Reading a minibinder interface through its substitutions

The target is a DUF6894 domain-containing protein from Caulobacter flavus.

Target sequence: MCSRLSQELRVALYFFHTETADSLADEDGVELPSCIAACEMAIKVAGELMRDGASTFWATRPWKVTVTDGKGLILLEIEICGYAAPAFPH

Starting minibinder sequence: EDLRELLRALMAYYDAAFRARKRSKKGQEGEEAAEAEEETEETIRAIHKLIIKLIIEYALNDA

Co-folded model of the target and the binder:
Amino acid sequence: MCSRLSQELRVALYFFHTETADSLADEDGVELPSCIAACEMAIKVAGELMRDGASTFWATRPWKVTVTDGKGLILLEIEICGYAAPAFPH
Amino acid sequence: EDLRELLRALMAYYDAAFRARKRSKKGQEGEEAAEAEEETEETIRAIHKLIIKLIIEYALNDA
Repeated sequence: MCSRLSQELRVALYFFHTETADSLADEDGVELPSCIAACEMAIKVAGELMRDGASTFWATRPWKVTVTDGKGLILLEIEICGYAAPAFPH
Repeated sequence: EDLRELLRALMAYYDAAFRARKRSKKGQEGEEAAEAEEETEETIRAIHKLIIKLIIEYALNDA
């Protein structure tokens, strides 16, 4: 495919798959103007999960957000882990 | 504020549904267990999907 495709908007569907207590494949996708926008969206998804799911994180970790294109090609992955130090009281 | 409270409530429901699934798997055998497990799985997935959908919509409006 020639670079003439640069005349077309690079709005594409990006899929945000999340793994917490279970795995959820994103079947709907999100139209975004670039891979950079998809990366930022993945960060926002991870951030909101951490913010509002703080009480469940330690029982369900690690969490992962995976971004794929419409062909299933993995573009990026964010894995969220945490480890308590030996000094941490239980 | 209201959206954040909704997300927090949904995360709590998600955790409760997951814990119910673990209890069902651990202590059950038979036909009733199979139907209850399937309904629990659909509930967990539905809540998870709603959580992600709301987060994405929130982020899109913020962009």

Every structure and binding outcome described here is a computational prediction, not a measurement.

Does pairing p.Asp15Gln with p.Ile55Leu in the binder weaken or strengthen binding to the target?

Prediction: It weakens binding. The binder's first helix loses a negative charge, and its second has a hydrophobic side chain reshaped. Neither the starting design nor this variant can be placed reliably on the target, so no contact explains the difference. The starting design remains the running best.

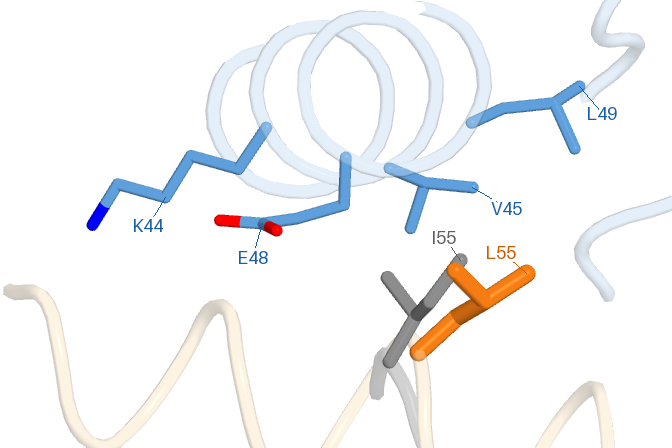
Binder substitution p.Ile55Leu, with the old side chain in gray, the new one in orange, and target Lys44, Val45, Glu48 and Leu49 in blue. Each close-up shows one of several predicted models, with close polar atoms joined by dashes; only those that persist from model to model count as bonds in the text.

What happens to binding in the variant with p.Asp15Glu, p.His48Arg and p.Ile55Phe?

Prediction: It likely goes down. All three side chains grow, one on the binder's first helix and two on its second. With the docking uncertain before and after, we cannot tell whether size is the problem.

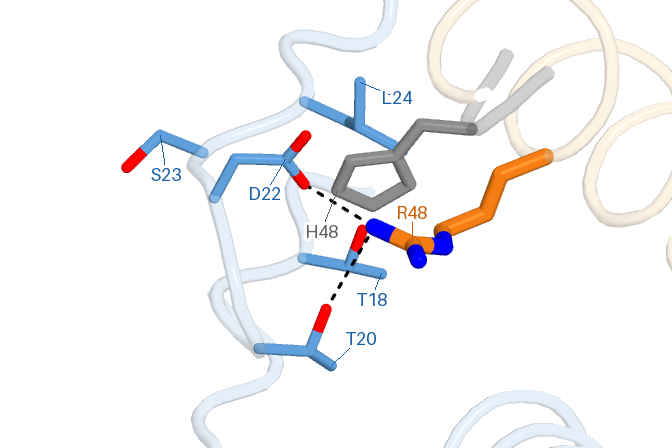
Binder p.His48Arg with target Thr18, Thr20, Asp22 and Leu24.

Is the combination of p.Arg8Glu, p.Phe18Glu and p.Leu60Phe harmful or helpful?

Prediction: Harmful, apparently. The binder's first helix becomes markedly more acidic, while its second gains an aromatic ring near the end. There is no dependable arrangement of the two proteins to show which change matters.

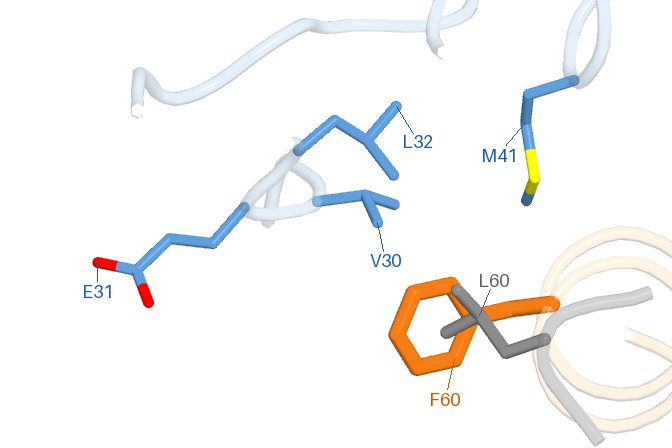
Binder p.Leu60Phe with target Val30, Glu31, Leu32 and Met41.

Would we regret ordering p.Met11Arg, p.Arg45Trp and p.His48Leu together, as far as binding goes?

Prediction: Probably; binding gets worse. A charge replaces a hydrophobic side chain on the binder's first helix, and two polar positions on the second turn hydrophobic. Their partners on the target remain unresolved.

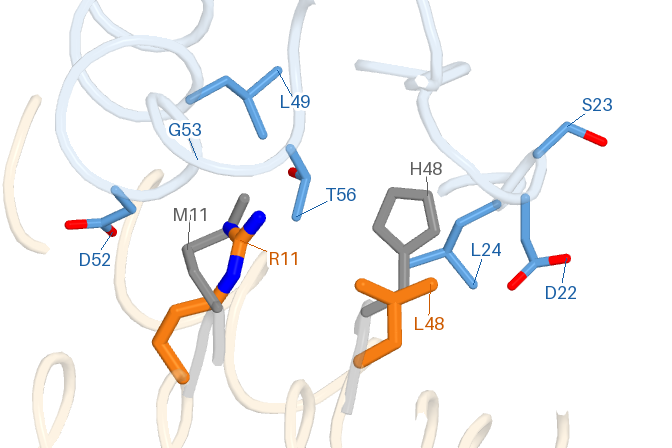
Binder p.Met11Arg and p.His48Leu with target Asp22, Leu24, Leu49, Asp52 and Thr56.

Do p.Arg8Tyr and p.Tyr14Ala cost us anything in binding?

Prediction: Yes, some binding is lost. The binder's first helix trades a charge for a ring at one position and gives up a ring at another. The modelled complex is too uncertain to assign the loss to either.

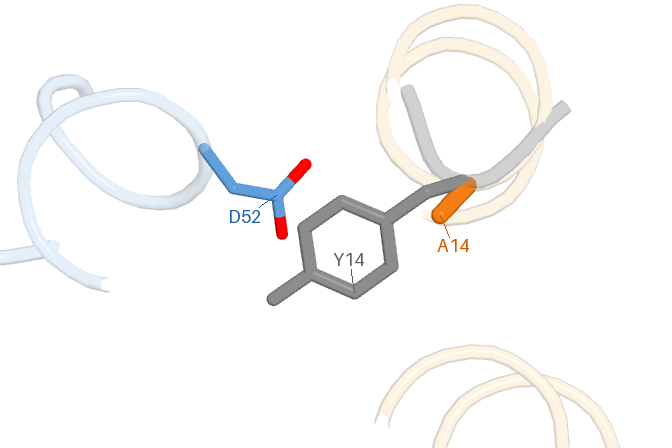
Binder p.Tyr14Ala with target Asp52, the earlier binder superimposed on the variant's pose.

Do p.Tyr14Leu, p.Ile56Glu and p.Ala59Val together weaken or strengthen binding?

Prediction: They weaken it. Glutamate interrupts a hydrophobic stretch of the binder's second helix, which could be costly. That is only a guess, given three simultaneous changes and no trustworthy contacts.

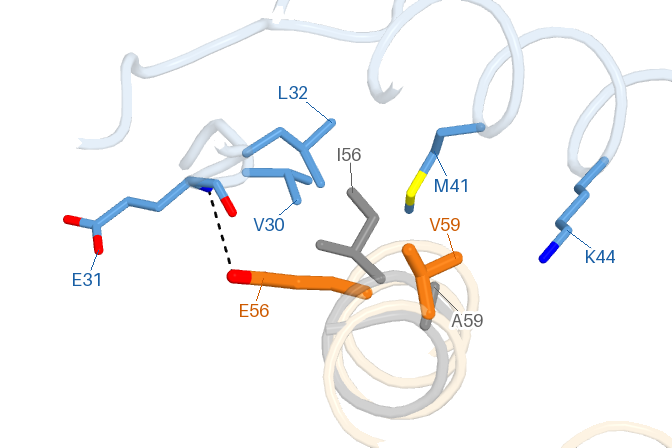
Binder p.Ile56Glu and p.Ala59Val with target Val30, Leu32, Met41 and Lys44, the earlier binder superimposed on the variant's pose.

What happens to binding in the p.Leu7Gly variant?

Prediction: It likely drops. Glycine removes a hydrophobic side chain and tends to loosen a helix, here the binder's first. Either effect might contribute, but neither design has a well-defined interface to inspect.

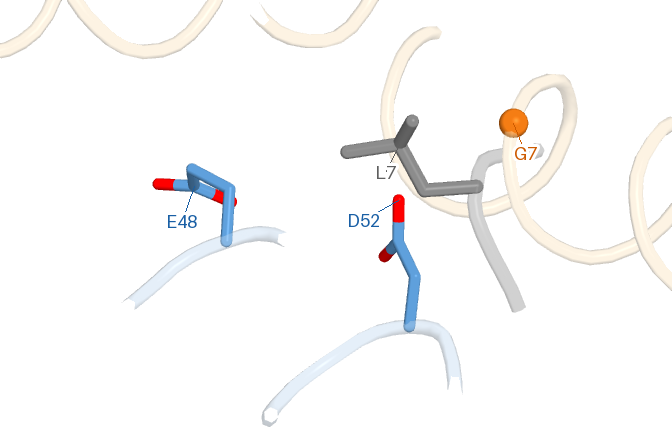
Binder p.Leu7Gly with target Glu48 and Asp52.

Is it harmful or helpful to combine p.Arg45Gln, p.Ile55Phe and p.Leu60Lys?

Prediction: Harmful, it seems. Along the binder's second helix, one positive charge disappears, a ring arrives, and a new charge replaces a leucine. Where the binder sits is still in doubt, so the cause stays open.

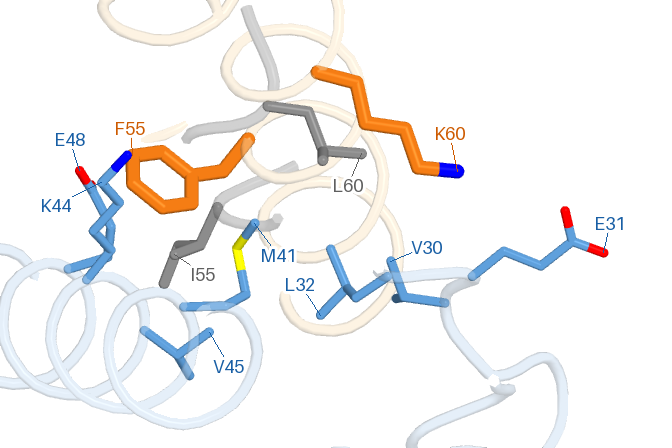
Binder p.Ile55Phe and p.Leu60Lys with target Val30, Met41, Lys44, Val45 and Glu48.

Is p.Leu7Ala something we would regret ordering?

Prediction: Probably; binding gets worse. Alanine suits a helix far better than glycine does, yet both fall short at binder position 7. This suggests that the leucine side chain itself is useful, though there are no reliable contacts to confirm it. The starting design is still the running best.

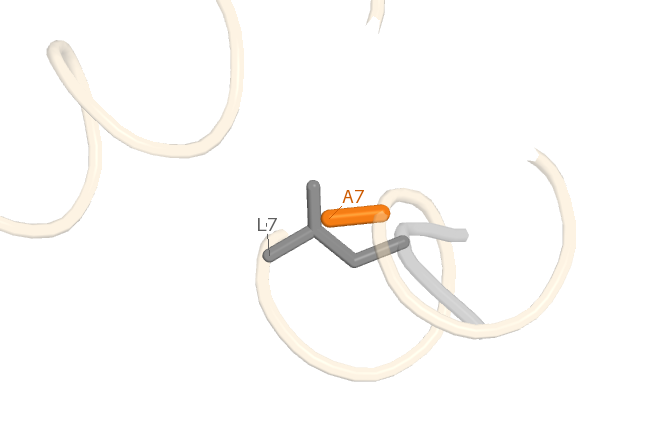
Binder p.Leu7Ala, the earlier binder superimposed on the variant's pose, with no target residue near enough to draw.

Do p.Phe18Ile and p.Arg45Tyr cost us anything in binding?

Prediction: No, they gain binding. The binder now takes up a credible position on the target, which the starting design lacks. Ile18, on its first helix, rests against target Ala21 and Thr60, while Tyr45, on its second, lies against Leu24 in a target loop.

A compact hydrophobic side chain suits the methyl groups of alanine and threonine, and a tyrosine ring offers leucine a broad nonpolar face. Either substitution could be responsible, and both are carried forward in the new running best.

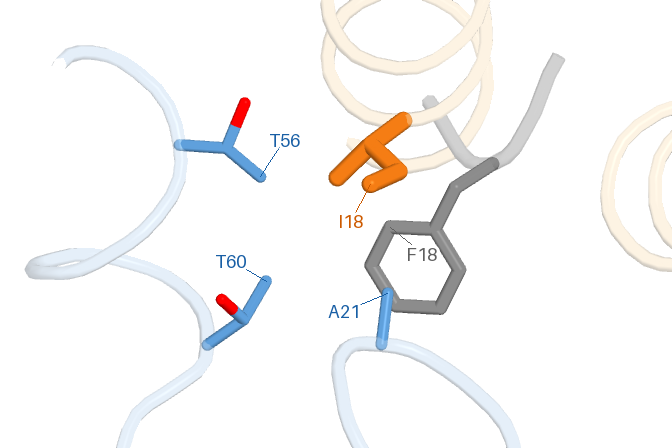
Binder p.Phe18Ile with target Ala21, Thr56 and Thr60.

Does adding p.Met11Phe, p.Asp15Ser and p.Arg19Gly weaken or strengthen binding?

Prediction: It strengthens binding. All three lie on the binder's first helix. Where Met11 meets only target Asp52, Phe11 spreads across target Leu49, Asp52, Gly53 and Thr56, and the glycine's lack of a side chain plausibly leaves room for a ring. Binder Ser15 keeps the hydrogen bond that aspartate makes to target Thr56, and Gly19 gives up a glancing contact with target Ser55. Binder Leu7 also comes to rest on target Asp52.

The wider packing is an attractive explanation, but it is not tested alone. All three substitutions join the running best.

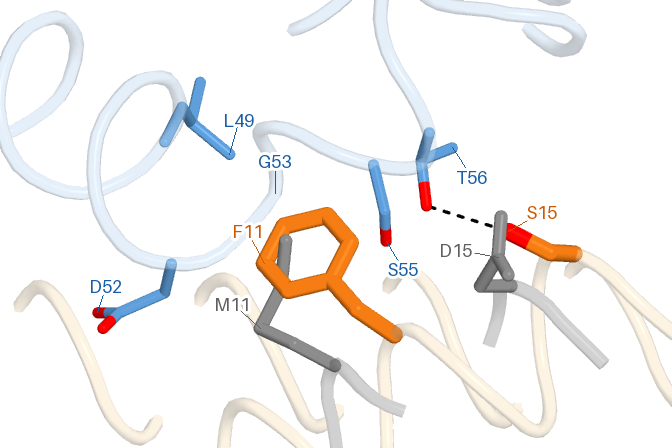
Binder p.Met11Phe and p.Asp15Ser with target Leu49, Asp52, Gly53, Ser55 and Thr56.

What happens to binding with p.His48Tyr and p.Ile52Glu?

Prediction: It likely falls sharply. In the running best, binder His48 hydrogen-bonds to target Thr18 and Asp22 and sits against Leu24, while binder Ile52, one turn along the second helix, contacts target Thr18, Leu24 and Leu49. The variant no longer docks convincingly. Tyrosine may be too large to reproduce those bonds, and glutamate would bring a charge into largely nonpolar surroundings. Neither is kept.

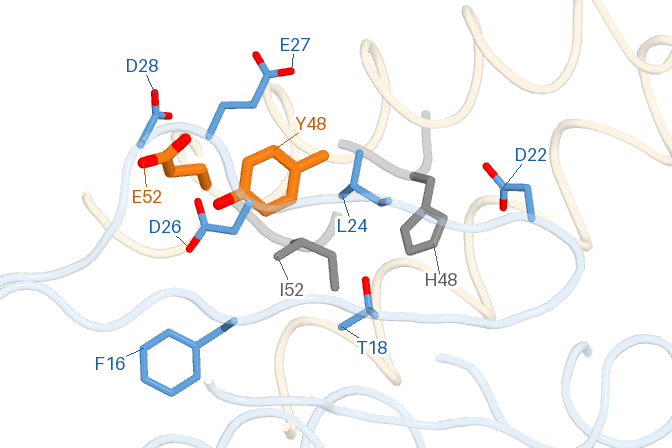
Binder p.His48Tyr and p.Ile52Glu with target Phe16, Thr18, Asp22, Leu24 and Asp26, the variant superimposed on the earlier design's pose.

Is the set of p.Ser15Asp, p.Ile18Phe and p.Tyr45Lys harmful or helpful?

Prediction: Harmful, apparently. The contacts do not readily explain this. Binder Asp15 retains the hydrogen bond to target Thr56, Phe18 reaches target Thr60 as well as Ala21, and binder Tyr14 gains contact with that same alanine. Binder Lys45 forms a salt bridge with target Asp22 and a hydrogen bond to the backbone of target Ser23.

What disappears is the tyrosine's cover over target Leu24. Perhaps the new polar contacts, which compete with water, cannot repay that loss. The running best stands.

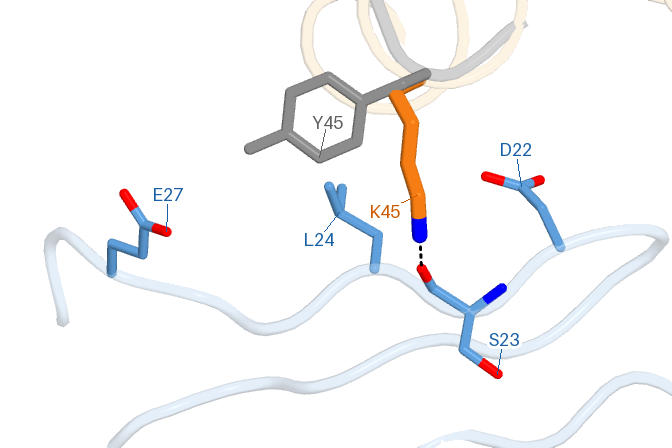
Binder p.Tyr45Lys with target Asp22, Ser23, Leu24 and Glu27.

Would we regret ordering the variant with p.Leu7Ile, p.Ser15Asp and p.Ile52Leu?

Prediction: Probably; binding declines. Binder position 7 still meets target Asp52, but Asp15 only grazes target Thr56, without serine's hydrogen bond. Binder Leu52 holds on to target Leu24 and loses Thr18 and Leu49, which suggests that isoleucine's branching fits this spot better. New contacts from binder Arg8 to target Asp52 and from binder Tyr14 to target Ala21 seem not to compensate, and the variant is set aside.

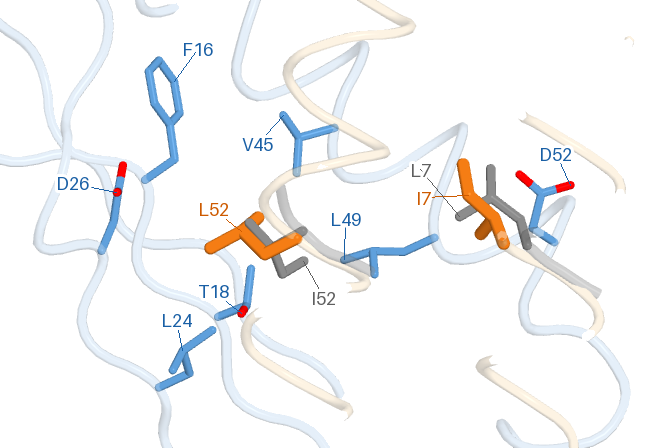
Binder p.Ile52Leu and p.Leu7Ile with target Thr18, Leu24, Val45, Leu49 and Asp52.

Does p.Ala59Ile cost us anything in binding?

Prediction: No, it gains binding. Near the end of the binder's second helix, alanine reaches target Met41 and Lys44. Isoleucine keeps both and extends along the same target helix to Val45 and Glu48, while binder Arg4 picks up contact with target Asp52.

Lysine and glutamate have nonpolar stems, so the larger side chain probably fills a hydrophobic space that alanine leaves open. Here a single substitution earns the credit, and it enters the running best.

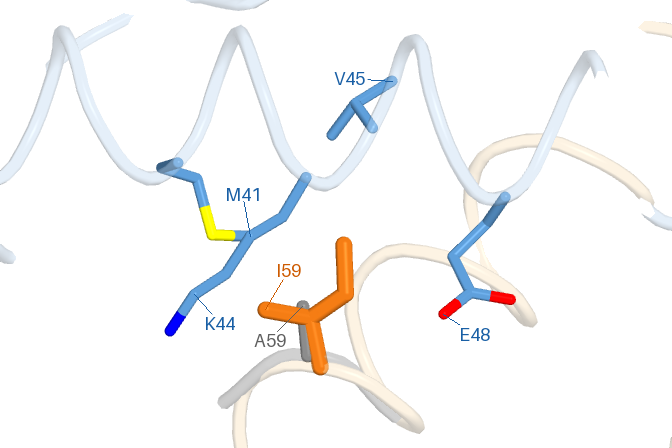
Binder p.Ala59Ile with target Met41, Lys44, Val45 and Glu48.

Does p.Asp2Tyr weaken or strengthen binding?

Prediction: Neither; it is about steady. At the start of the binder's first helix, neither side chain makes lasting contact with the target. Binder Ile56 loses touch with target Val30, at no evident cost. The running best keeps Asp2.

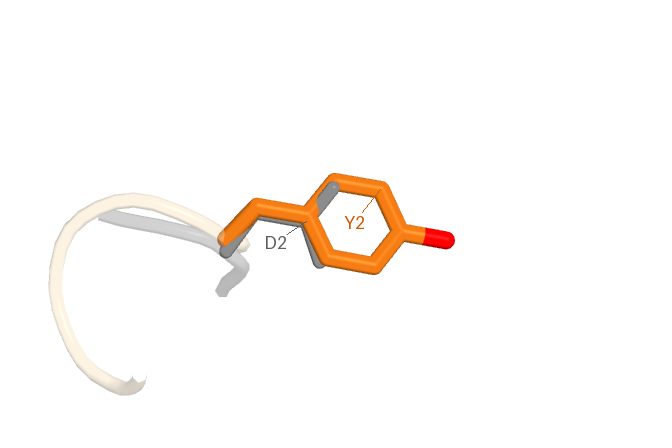
Binder p.Asp2Tyr, with no target residue near enough to draw.

What happens to binding with p.Ile44Leu, p.His48Lys and p.Ile59Val?

Prediction: It likely goes down a long way. On the binder's second helix, Leu44 only brushes target Asp22, where isoleucine packs, and the shorter Val59 no longer reaches target Glu48. Binder Lys48 looks well connected, with a salt bridge to target Asp22 and hydrogen bonds to target Thr20 and the backbones of Thr18 and Asp22.

Elsewhere, however, binder Tyr14 and Arg21 both lose their hydrogen bonds to the backbone of target Ala21, and binder Ile56 leaves target Val30. Replacing histidine may disturb how the target's loop is held, although the three substitutions cannot be separated. None is carried forward.

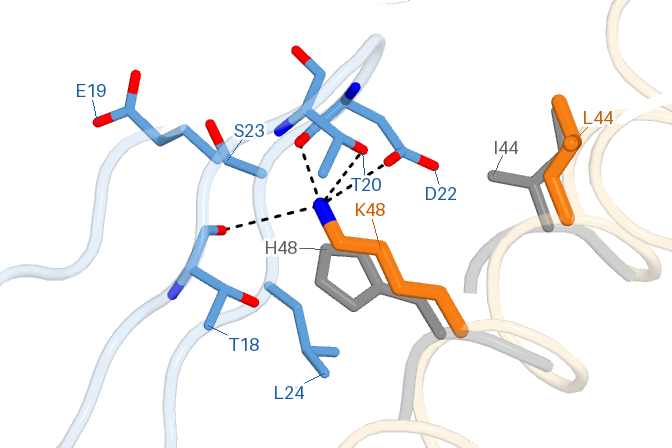
Binder p.His48Lys and p.Ile44Leu with target Thr18, Thr20, Asp22 and Leu24.

Are p.Phe11Trp, p.Glu29Gly and p.Ala63Gln together harmful or helpful?

Prediction: Helpful, apparently. Binder Trp11 keeps phenylalanine's packing against target Leu49, Asp52, Gly53 and Thr56 and also reaches target Trp63, though a backbone hydrogen bond to Thr56 is no longer seen. In the binder's loop regions, position 29 has no lasting target contact either way, and Gln63 gains only a faint one with target Lys44. Binder Tyr14 settles against target Ala21, while binder Ile56 loses target Val30.

The larger ring is the likeliest contributor, but that is an inference from the contacts. All three substitutions are kept.

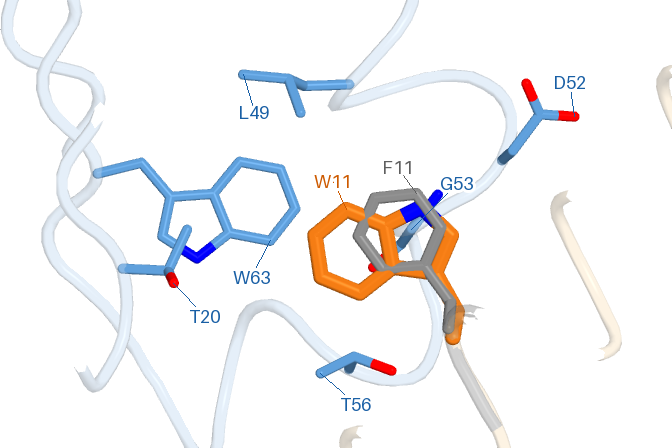
Binder p.Phe11Trp with target Leu49, Asp52, Gly53, Thr56 and Trp63.

This variant is the overall best, with a confidently modelled interface and far better predicted binding than the starting design. Relative to the start, it carries p.Met11Trp, p.Asp15Ser, p.Phe18Ile, p.Arg19Gly, p.Glu29Gly, p.Arg45Tyr, p.Ala59Ile and p.Ala63Gln.

Final sequence: EDLRELLRALWAYYSAAIGARKRSKKGQGGEEAAEAEEETEETIYAIHKLIIKLIIEYILNDQ

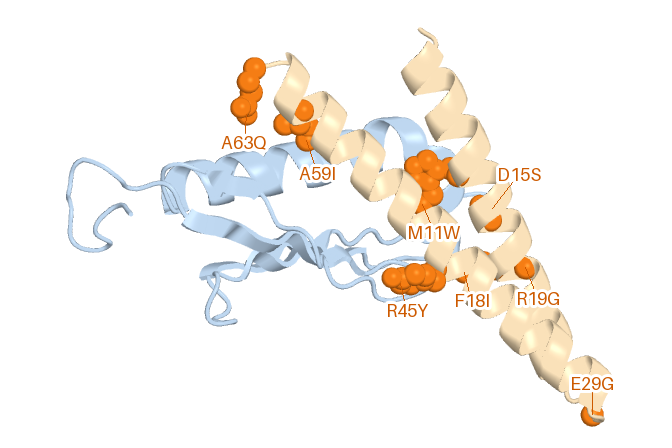
The whole final complex, with the target in pale blue, the binder in pale orange, and side chains that differ from the start as orange spheres.

So what does this target want from a binder? Along its helical surface, the predictions favor generous hydrophobic packing. That means a large aromatic at binder position 11, lying over target Gly53 and reaching Trp63, and isoleucine at position 59 against target Met41, Lys44, Val45 and Glu48. Binder Leu7, Ile55, Ile56, Tyr58 and Leu60 extend this packing, and binder Arg4 adds salt bridges to target Glu48 and Asp52, despite the like charge of target Arg51 nearby.

Around the target's strand and loop from Thr18 to Leu24, the predictions favor a precise fit. Binder His48 hydrogen-bonds to target Thr18 and Asp22, binder Tyr14 and Arg21 hold the backbone of target Ala21, and binder Ile18, Ile44 and Tyr45 cover target Ala21, Asp22 and Leu24 respectively. Binder Ile52 links this region to target Leu49 on the helix.

The predictions disfavor shrinking binder Leu7. With less certainty, because these substitutions come in groups, they also disfavor replacing binder His48 or Ile52, restoring aspartate at position 15, and trading the ring at position 45 or 48 for lysine, even when the trade creates a salt bridge.